# Tuning a nanobody against a bacterial pterin dehydratase

The target was 4a-hydroxytetrahydrobiopterin dehydratase from Aliicoccus persicus, possibly just one domain of the full protein.

Target sequence: MSVMEQVKKLEDKDWVLKNDDLIVKKFTFENHLDGANFAKKVSVYAEAVIHHPEIRIGYKEVTVGWRTYSEDGLTEKDVAGAKATDRLFKVMF

The site combined strand residues (Lys18, Asp21, Leu22, Val24, Glu54 to Arg56, Thr63 to Gly65) with loop residues (Asn19, Arg67, Tyr69 to Asp72). The binder was a 114-residue nanobody, numbered sequentially rather than by an antibody scheme.

Starting design: QVQLVESGGGLVQVGGSLRLSCVVSGSIFTGYAMGWYRQAPGKRREMVADILPSGETNYAGSVKGRFTISRDNAKKTSYLQMNNVKPEDTGVYYCRLMGFDTYWGQGTQVTVSS

Co-folded model of the target and the binder:
């Protein structure tokens, strides 16, 4: 299964493909601190796999974006990152 | 309200050098990665180089060792130094500001002549 086919499946989980090289999802929270803690957990994953997302922490919202700068598009690392992000959210909340 | 303006394109002889500049206007710049892309006639736009806010750089294999990307955060400017140019480097060069939103310049033509 190609990376882009896997991305299509992630769109069913509310991930949005942007510019063919970024997949983004916004997460919402009952309080601001839960969002900050979630962003930290995503960052722990990123350090473990040495592949890092863009993370924006807004008021009771966290937006996570996965991309691979050294490539002409998304890679398996971005798909794995998105899946790990969803798993972390489900486990924590 | 964010605009990217490329300059420095033009005609250059094989083996020569050219420096492209991209000035970002508007309220954003710090925290965004910057990139240079190129498109030859009839081909897809391809990545040439990018530079992260950290200063980390990435290059397409076809330009590695010949091109250097840099940024000047105070001037909100990205540079692409093109050395030892080849005919294959001919195309329209676009700068890109990369974050959750992406912004493109209008492009500047580079033509490598023998």
């Amino acid at each position: 299964m190609s990376v882009m086919e896997q991305v299509k499946k992630l769109e069913d989980k509310d991930w949005v493909l942007k510019n063919d090289d970024l997949i983004v999802k916004k997460f919402t929270f009952e309080n601001h601190l839960d969002g900050a803690n979630f962003a930290k957990k995503v960052s722990v994953y990123a350090e473990a796999v040495i592949h890092h997302p863009e993370i924006r922490i807004g008021y009771k919202e966290v937006t996570v974006g996965w991309r691979t700068y050294s490539e002409d598009g998304l890679t398996e690392k971005d798909v794995a990152g998105a899946k790990a992000t969803d798993r972390l959210f489900k486990v924590m909340f | 309200q964010v605009q990217l303006v490329e300059s420095g394109g033009g005609l250059v002889q094989v083996g020569g050098s050219l420096r492209l500049s991209c000035v970002v206007s508007g309220s954003i710049f710090t925290g965004y990665a910057m990139g240079w892309y190129r498109q030859a006639p009839g081909k897809r736009r391809e990545m040439v180089a990018d530079i992260l806010p950290s200063g980390e750089t990435n290059y397409a294999g076809s330009v590695k060792g010949r091109f250097t990307i840099s940024r000047d955060n105070a001037k909100k400017t990205s540079y692409l130094q093109m050395n030892n140019v080849k005919p294959e480097d001919t195309g329209v060069y676009y700068c890109r500001l990369m974050g959750f939103d992406t912004y493109w310049g209008q492009g500047t033509q580079v033509t490598v002549s023998s």

At the outset, the binder's CDR3 loop faced the strands and the target's Arg67. Side chains from all three CDRs gathered around the target's Tyr69, and the binder's framework residue Met47 met the target's Asp72. Nothing here was measured: every structure and outcome is a prediction.

## 1. p.Tyr32Met

Computationally, the binder carrying p.Tyr32Met bound comparably to the starting design. Neither side chain at this CDR1 position kept up a contact with the target, which probably explains the indifference. A hydrogen bond from the binder's Met47 backbone to the target's Asp72 disappeared at no evident cost. The starting design stayed in place.

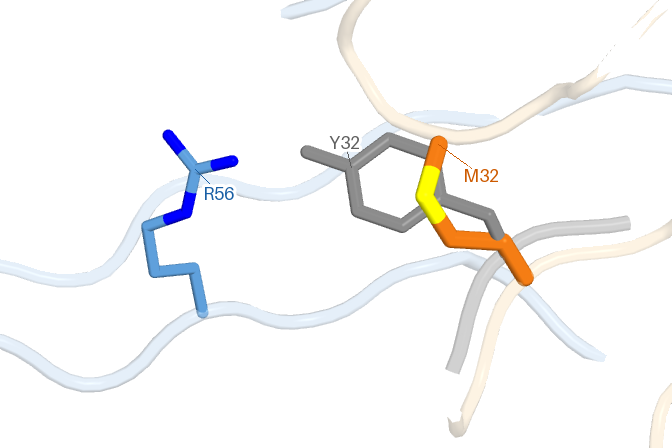
The p.Tyr32Met swap near the target's Arg56, with the old side chain in gray, the new one in orange and target residues in blue. These views use one predicted model apiece and draw its polar contacts as dashes; the description keeps to bonds found in a majority of the models.

## 2. p.Arg96Lys + p.Phe100Tyr

Applied to the starting design, p.Arg96Lys + p.Phe100Tyr strongly disfavored predicted binding, and no reliable complex emerged. In CDR3, Arg96 had formed a salt bridge with the target's Asp21, while Phe100 had rested against the target's Val24, Glu54, Ile55, Arg56, Thr63 and Val64. Lysine shortens the charge's reach and tyrosine adds a polar hydroxyl, so either could have been responsible.

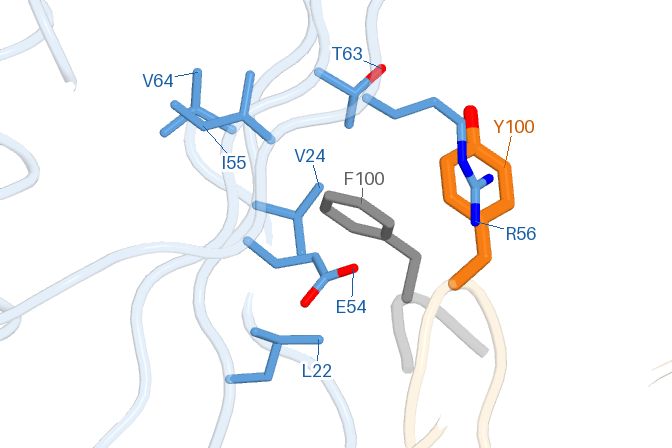
The p.Phe100Tyr swap laid onto the earlier pose, among target residues including Val24, Glu54 and Thr63.

## 3. p.Phe100Glu

For p.Phe100Glu, predicted binding was far lower, with no dependable placement on the target. The swap replaced a ring lying across the strands with a carboxylate. That likely sacrificed nonpolar contact and brought a negative charge close to the target's Glu54.

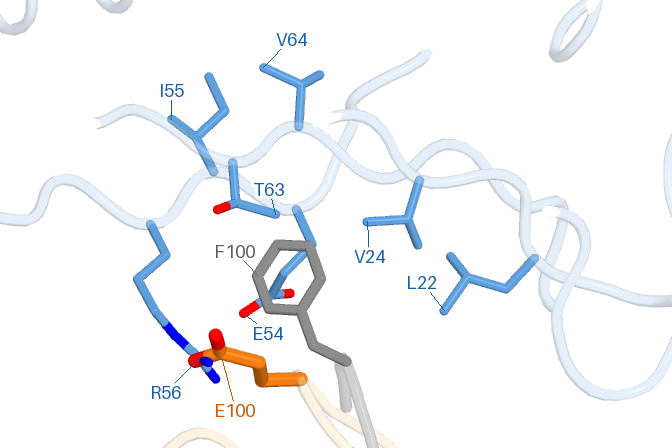
The p.Phe100Glu swap laid onto the earlier pose, with the target's Val24, Glu54, Arg56 and their neighbors.

## 4. p.Thr30Ser + p.Phe100Leu

When p.Thr30Ser + p.Phe100Leu was modeled, the complex was stabilized, and this candidate became the best design so far. Position 30 in CDR1 had no lasting target contact before or after. Leu100 kept the target's Val24, Glu54, Arg56 and Thr63 but let go of Ile55 and Val64, while the binder's Asp101 gained a salt bridge to the target's Arg56.

A smaller hydrophobic side chain may have let the loop settle differently, though the swaps cannot be credited separately. Both were carried forward.

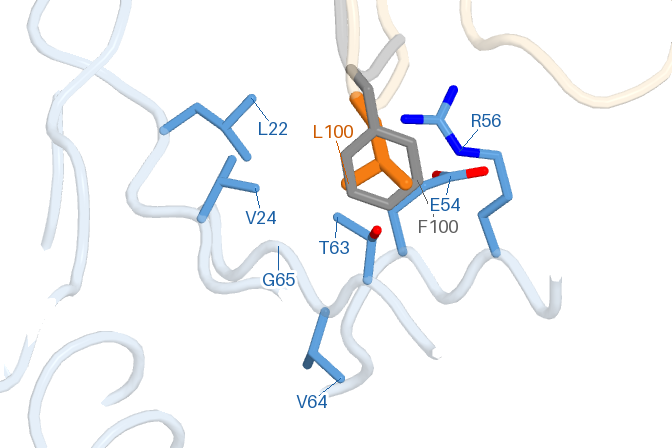
The p.Phe100Leu swap beside target residues including Val24, Glu54, Arg56 and Thr63.

## 5. p.Gly31Asn + p.Ala33Leu

Against the best design so far, the p.Gly31Asn + p.Ala33Leu variant lost heavily on predicted affinity and could not be placed with confidence. In CDR1, Gly31 had only grazed the target's Glu54, and Ala33 had sat against its Tyr69. Leucine may have crowded that ring, or asparagine may have strained a backbone shape suited to glycine.

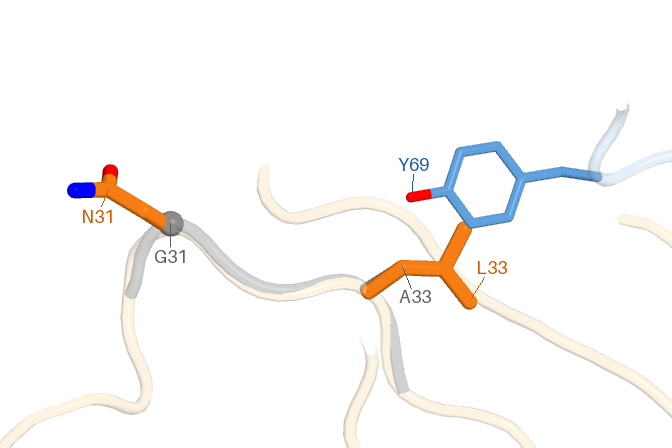
The p.Gly31Asn + p.Ala33Leu swaps laid onto the earlier pose, with the target's Tyr69.

## 6. p.Gly99Arg

Computationally, the binder carrying p.Gly99Arg bound more favorably than the best design so far, and took its place. Gly99 in CDR3 had offered just a backbone hydrogen bond to the target's Arg67. Arginine kept that bond, lay along the target's Glu54 and formed a salt bridge with it.

The binder's Met98 also gained contact with the target's Arg67, although the Asp101 bridge to Arg56 was lost. Pairing a long, positive side chain with Glu54 apparently outweighed that loss.

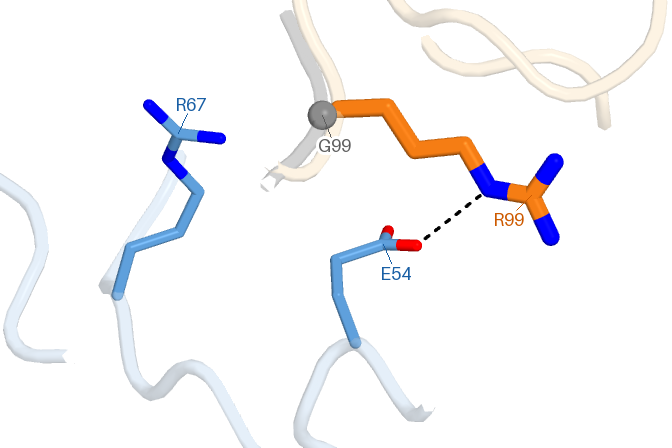
The p.Gly99Arg swap with the target's Glu54 and Arg67.

## 7. p.Leu52Met

Applied to the best design so far, p.Leu52Met sharply disfavored predicted binding and left the docking uncertain. Leu52 in CDR2 had leaned on the target's Tyr69. Methionine is also hydrophobic, but unbranched and more flexible, so it may have supported the ring less well.

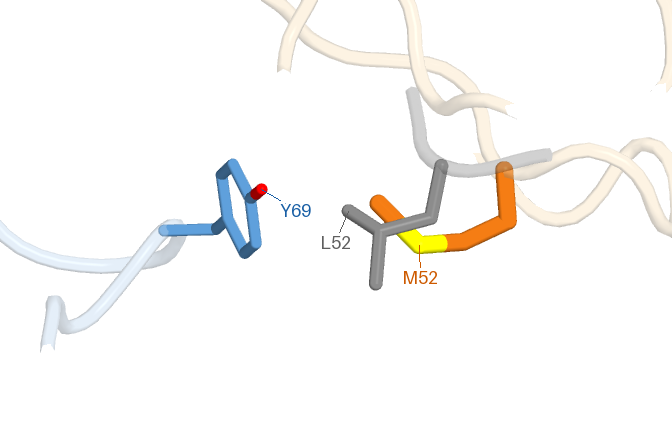
The p.Leu52Met swap beside the target's Tyr69.

## 8. p.Arg99Tyr + p.Leu100Lys

For p.Arg99Tyr + p.Leu100Lys, computed binding was much lower, and no trustworthy complex formed. Tyrosine could not reproduce Arg99's salt bridge with the target's Glu54. Lysine put a charge where Leu100 had touched the target's Glu54, Arg56 and Thr63. Shifting the positive charge along by one residue seemed a poor substitute.

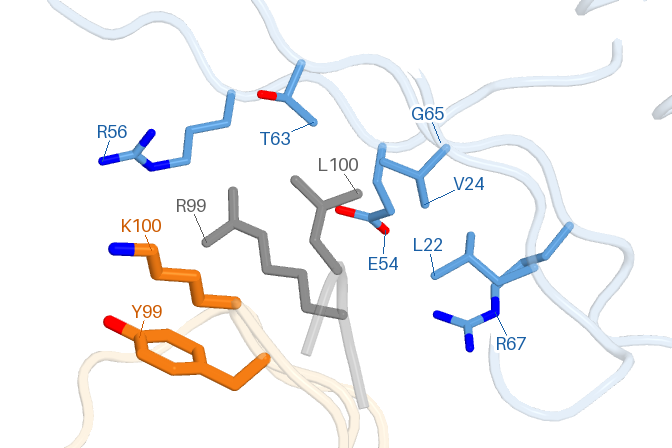
The p.Arg99Tyr + p.Leu100Lys swaps laid onto the earlier pose, near target residues including Glu54, Arg56 and Arg67.

## 9. p.Asn58Asp + p.Arg96Tyr

When p.Asn58Asp + p.Arg96Tyr was modeled, the complex was severely destabilized, with no clear binding geometry. Asn58 in CDR2 had touched the target's Tyr69 and Ser70, and aspartate brought a negative charge toward a loop that also holds Glu71 and Asp72. Tyrosine removed the charge that had paired Arg96 with the target's Asp21. Either change could have hurt.

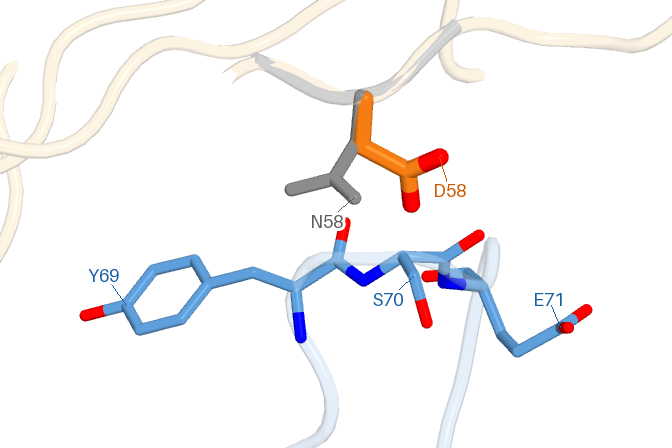
The p.Asn58Asp swap laid onto the earlier pose, with the target's Tyr69, Ser70 and Glu71.

## 10. p.Thr102Asp

Against the best design so far, the p.Thr102Asp variant lost badly on predicted affinity, and its position on the target was unresolved. Thr102 in CDR3 had merely brushed the target's Asn19 and Arg67. Such light contacts do not explain so large a drop, though the added charge might have disturbed the loop.

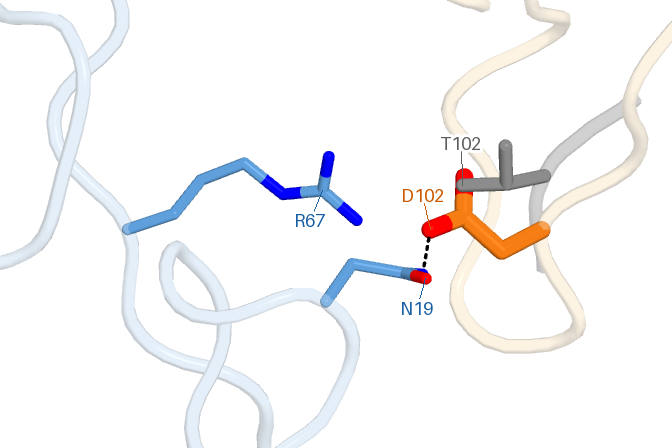
The p.Thr102Asp swap near the target's Asn19 and Arg67.

## 11. p.Leu100Asn

Computationally, the binder carrying p.Leu100Asn bound far less favorably than the best design so far and gave no convincing complex. Asparagine is close to leucine in size, but polar. As with glutamate earlier, the result suggested that this spot against the target's Glu54, Arg56 and Thr63 needed a nonpolar surface. Even charged residues have hydrocarbon stems for such a side chain to lie on.

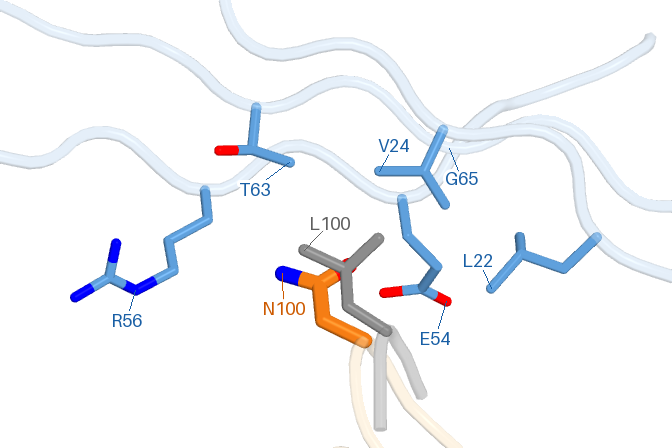
The p.Leu100Asn swap laid onto the earlier pose, among target residues including Glu54, Arg56 and Thr63.

## 12. p.Arg96Phe

Applied to the best design so far, p.Arg96Phe heavily disfavored predicted binding. The nanobody adopted a different pose, in which Phe96 had no persistent contact with the target. Arg96 had sat near the target's like-charged Arg67, but any relief from that repulsion apparently mattered less than losing the salt bridge to Asp21.

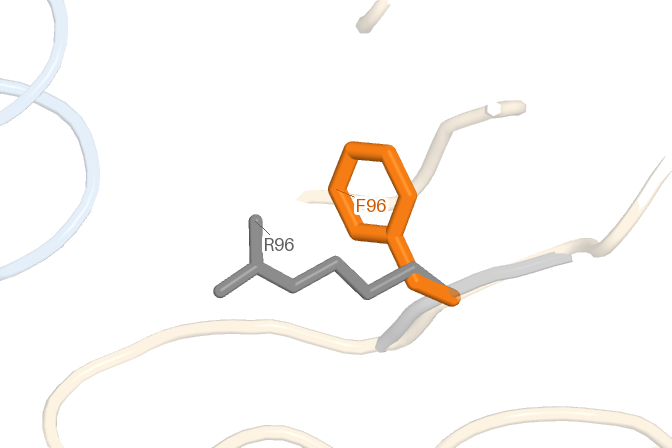
The p.Arg96Phe swap, with the old binder laid onto the new pose and no target residue near enough to draw.

## 13. p.Arg99Ser + p.Leu100Pro

For p.Arg99Ser + p.Leu100Pro, predicted binding fell steeply, and no pose could be trusted. Serine lacks the length and charge to bridge to the target's Glu54. Proline offers less surface than Leu100 had presented to the strands, and it constrains the backbone. The pair left the blame undivided.

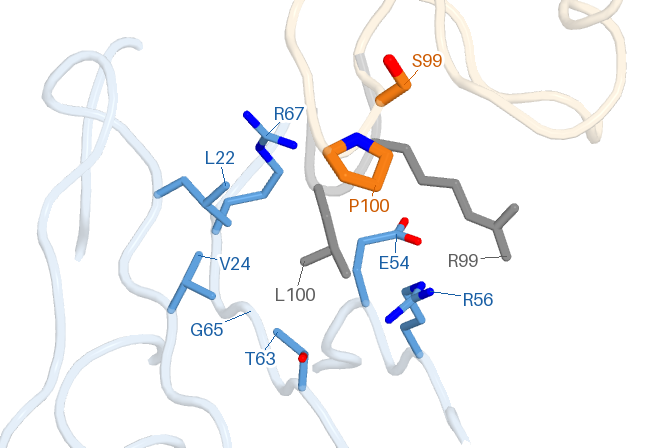
The p.Arg99Ser + p.Leu100Pro swaps laid onto the earlier pose, near target residues including Glu54, Thr63 and Arg67.

## 14. p.Leu52Phe + p.Arg99Thr

When p.Leu52Phe + p.Arg99Thr was modeled, the complex was greatly destabilized and its arrangement became uncertain. Phenylalanine put a bulkier group where Leu52 had met the target's Tyr69, and threonine gave up the charge pairing with the target's Glu54. Both ends of the interface may have suffered.

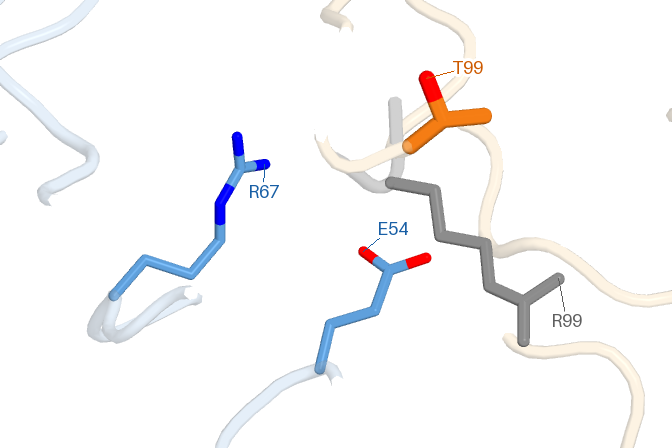
The p.Arg99Thr swap with the target's Glu54 and Arg67.

## 15. p.Arg96Lys

Against the best design so far, the p.Arg96Lys variant lost by a wide margin on predicted affinity, with no reliable docking. Tested alone this time, lysine showed that positive charge was not enough. The bridge to the target's Asp21 probably depended on arginine's longer reach and its flat guanidinium group, which can donate several hydrogen bonds.

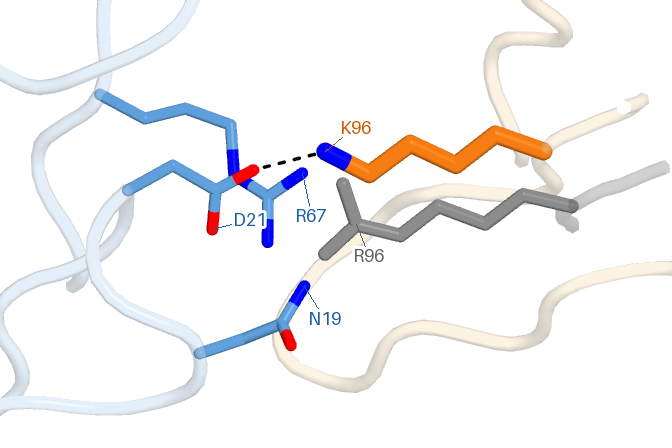
The p.Arg96Lys swap near the target's Asn19, Asp21 and Arg67.

## 16. p.Arg99Asn + p.Leu100Lys

Computationally, the binder carrying p.Arg99Asn + p.Leu100Lys bound much less favorably than the best design so far, and its placement was doubtful. Like candidate 8, it removed the arginine paired with the target's Glu54 and put lysine near the target's Arg56. Lost attraction and new repulsion were both plausible causes.

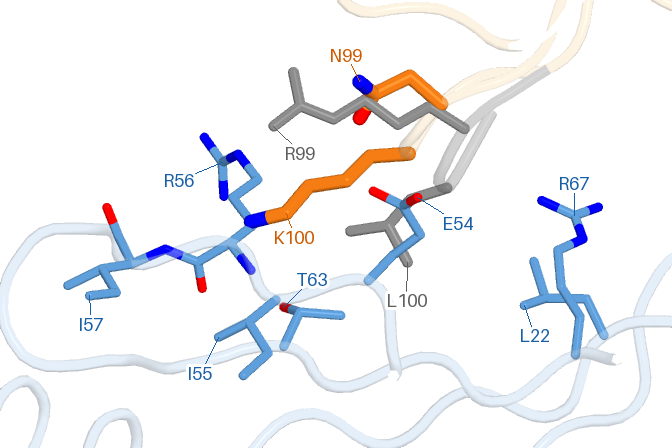
The p.Arg99Asn + p.Leu100Lys swaps laid onto the earlier pose, near target residues including Glu54, Arg56 and Arg67.

## 17. p.Leu100Ile

Applied to the best design so far, p.Leu100Ile strongly disfavored predicted binding, although the nanobody still docked. Isoleucine kept the target's Glu54 and Thr63 and touched Val24, but lost Arg56. Hydrophobicity alone was therefore insufficient. Branching right next to the backbone may have suited the loop or the strand surface poorly.

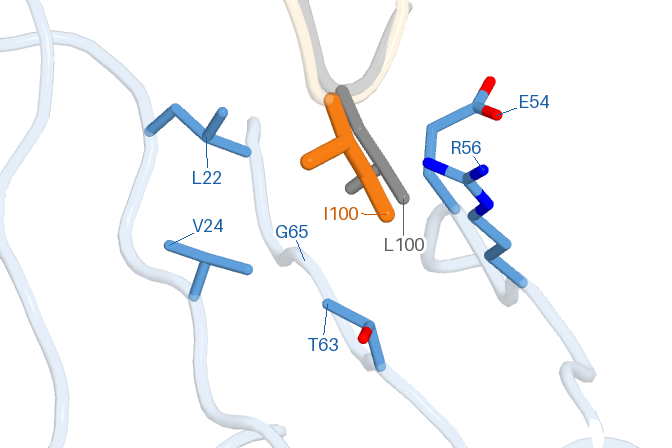
The p.Leu100Ile swap among target residues including Val24, Glu54, Arg56 and Thr63.

## 18. p.Met98Phe + p.Leu100Phe

For p.Met98Phe + p.Leu100Phe, predicted binding was higher, and both swaps were kept. In CDR3, Phe98 met the target's Arg67 and Tyr69 as methionine had, now with a rigid ring that could suit both a guanidinium group and an aromatic neighbor. The restored Phe100 held the target's Glu54, Arg56 and Thr63 and added Val24 and Ile55.

The binder also gained hydrogen bonds from Arg99 to the target's Ile55 backbone and from Thr102 to its Asn19. The loop seemed better seated overall, but neither swap was isolated.

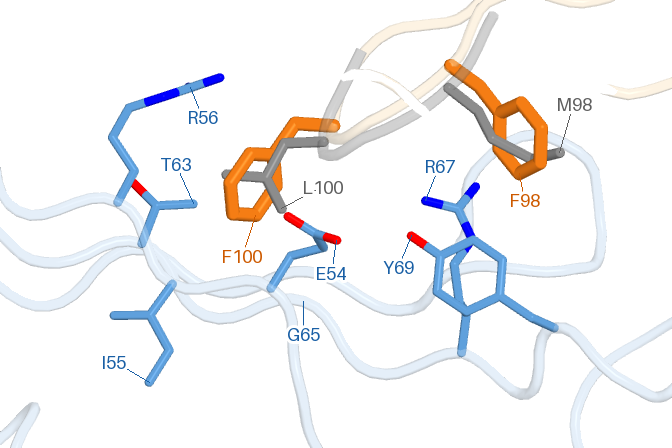
The p.Met98Phe + p.Leu100Phe swaps with target residues including Glu54, Ile55, Arg56, Arg67 and Tyr69.

## The final design

Candidate 18 was the overall best. It differed from the start by p.Thr30Ser + p.Met98Phe + p.Gly99Arg, and it was predicted to bind far better, with a confidently modeled interface.

Final sequence: QVQLVESGGGLVQVGGSLRLSCVVSGSIFSGYAMGWYRQAPGKRREMVADILPSGETNYAGSVKGRFTISRDNAKKTSYLQMNNVKPEDTGVYYCRLFRFDTYWGQGTQVTVSS

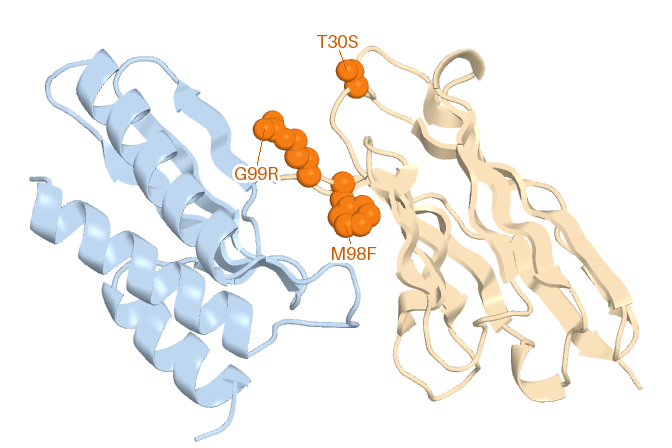
The whole final complex, with the target in pale blue, the binder in pale orange and side chains that differ from the start as orange spheres.

## What this target wants

The predictions favored a CDR3 with two arginines: Arg96 for the target's Asp21, and Arg99 for its Glu54. Each was accommodated despite a nearby target arginine, and even lysine could not stand in at 96. Position 100 did best with phenylalanine or leucine against the strands, with no clean comparison between the two.

Around the target's Tyr69, the favored design used a small Ala33, a branched Leu52 and an aromatic Phe98, alongside Asp50 and a neutral Asn58. Its Met47 met the target's Asp72, and its Thr102 hydrogen-bonded to the target's Asn19. Of these positions, only 52 and 102 were changed alone.

The predictions argued against replacing either arginine, against polar side chains or isoleucine at 100, and against methionine at 52 or aspartate at 102. Binder positions 30 and 32, which made no lasting contact with the target, looked the most forgiving.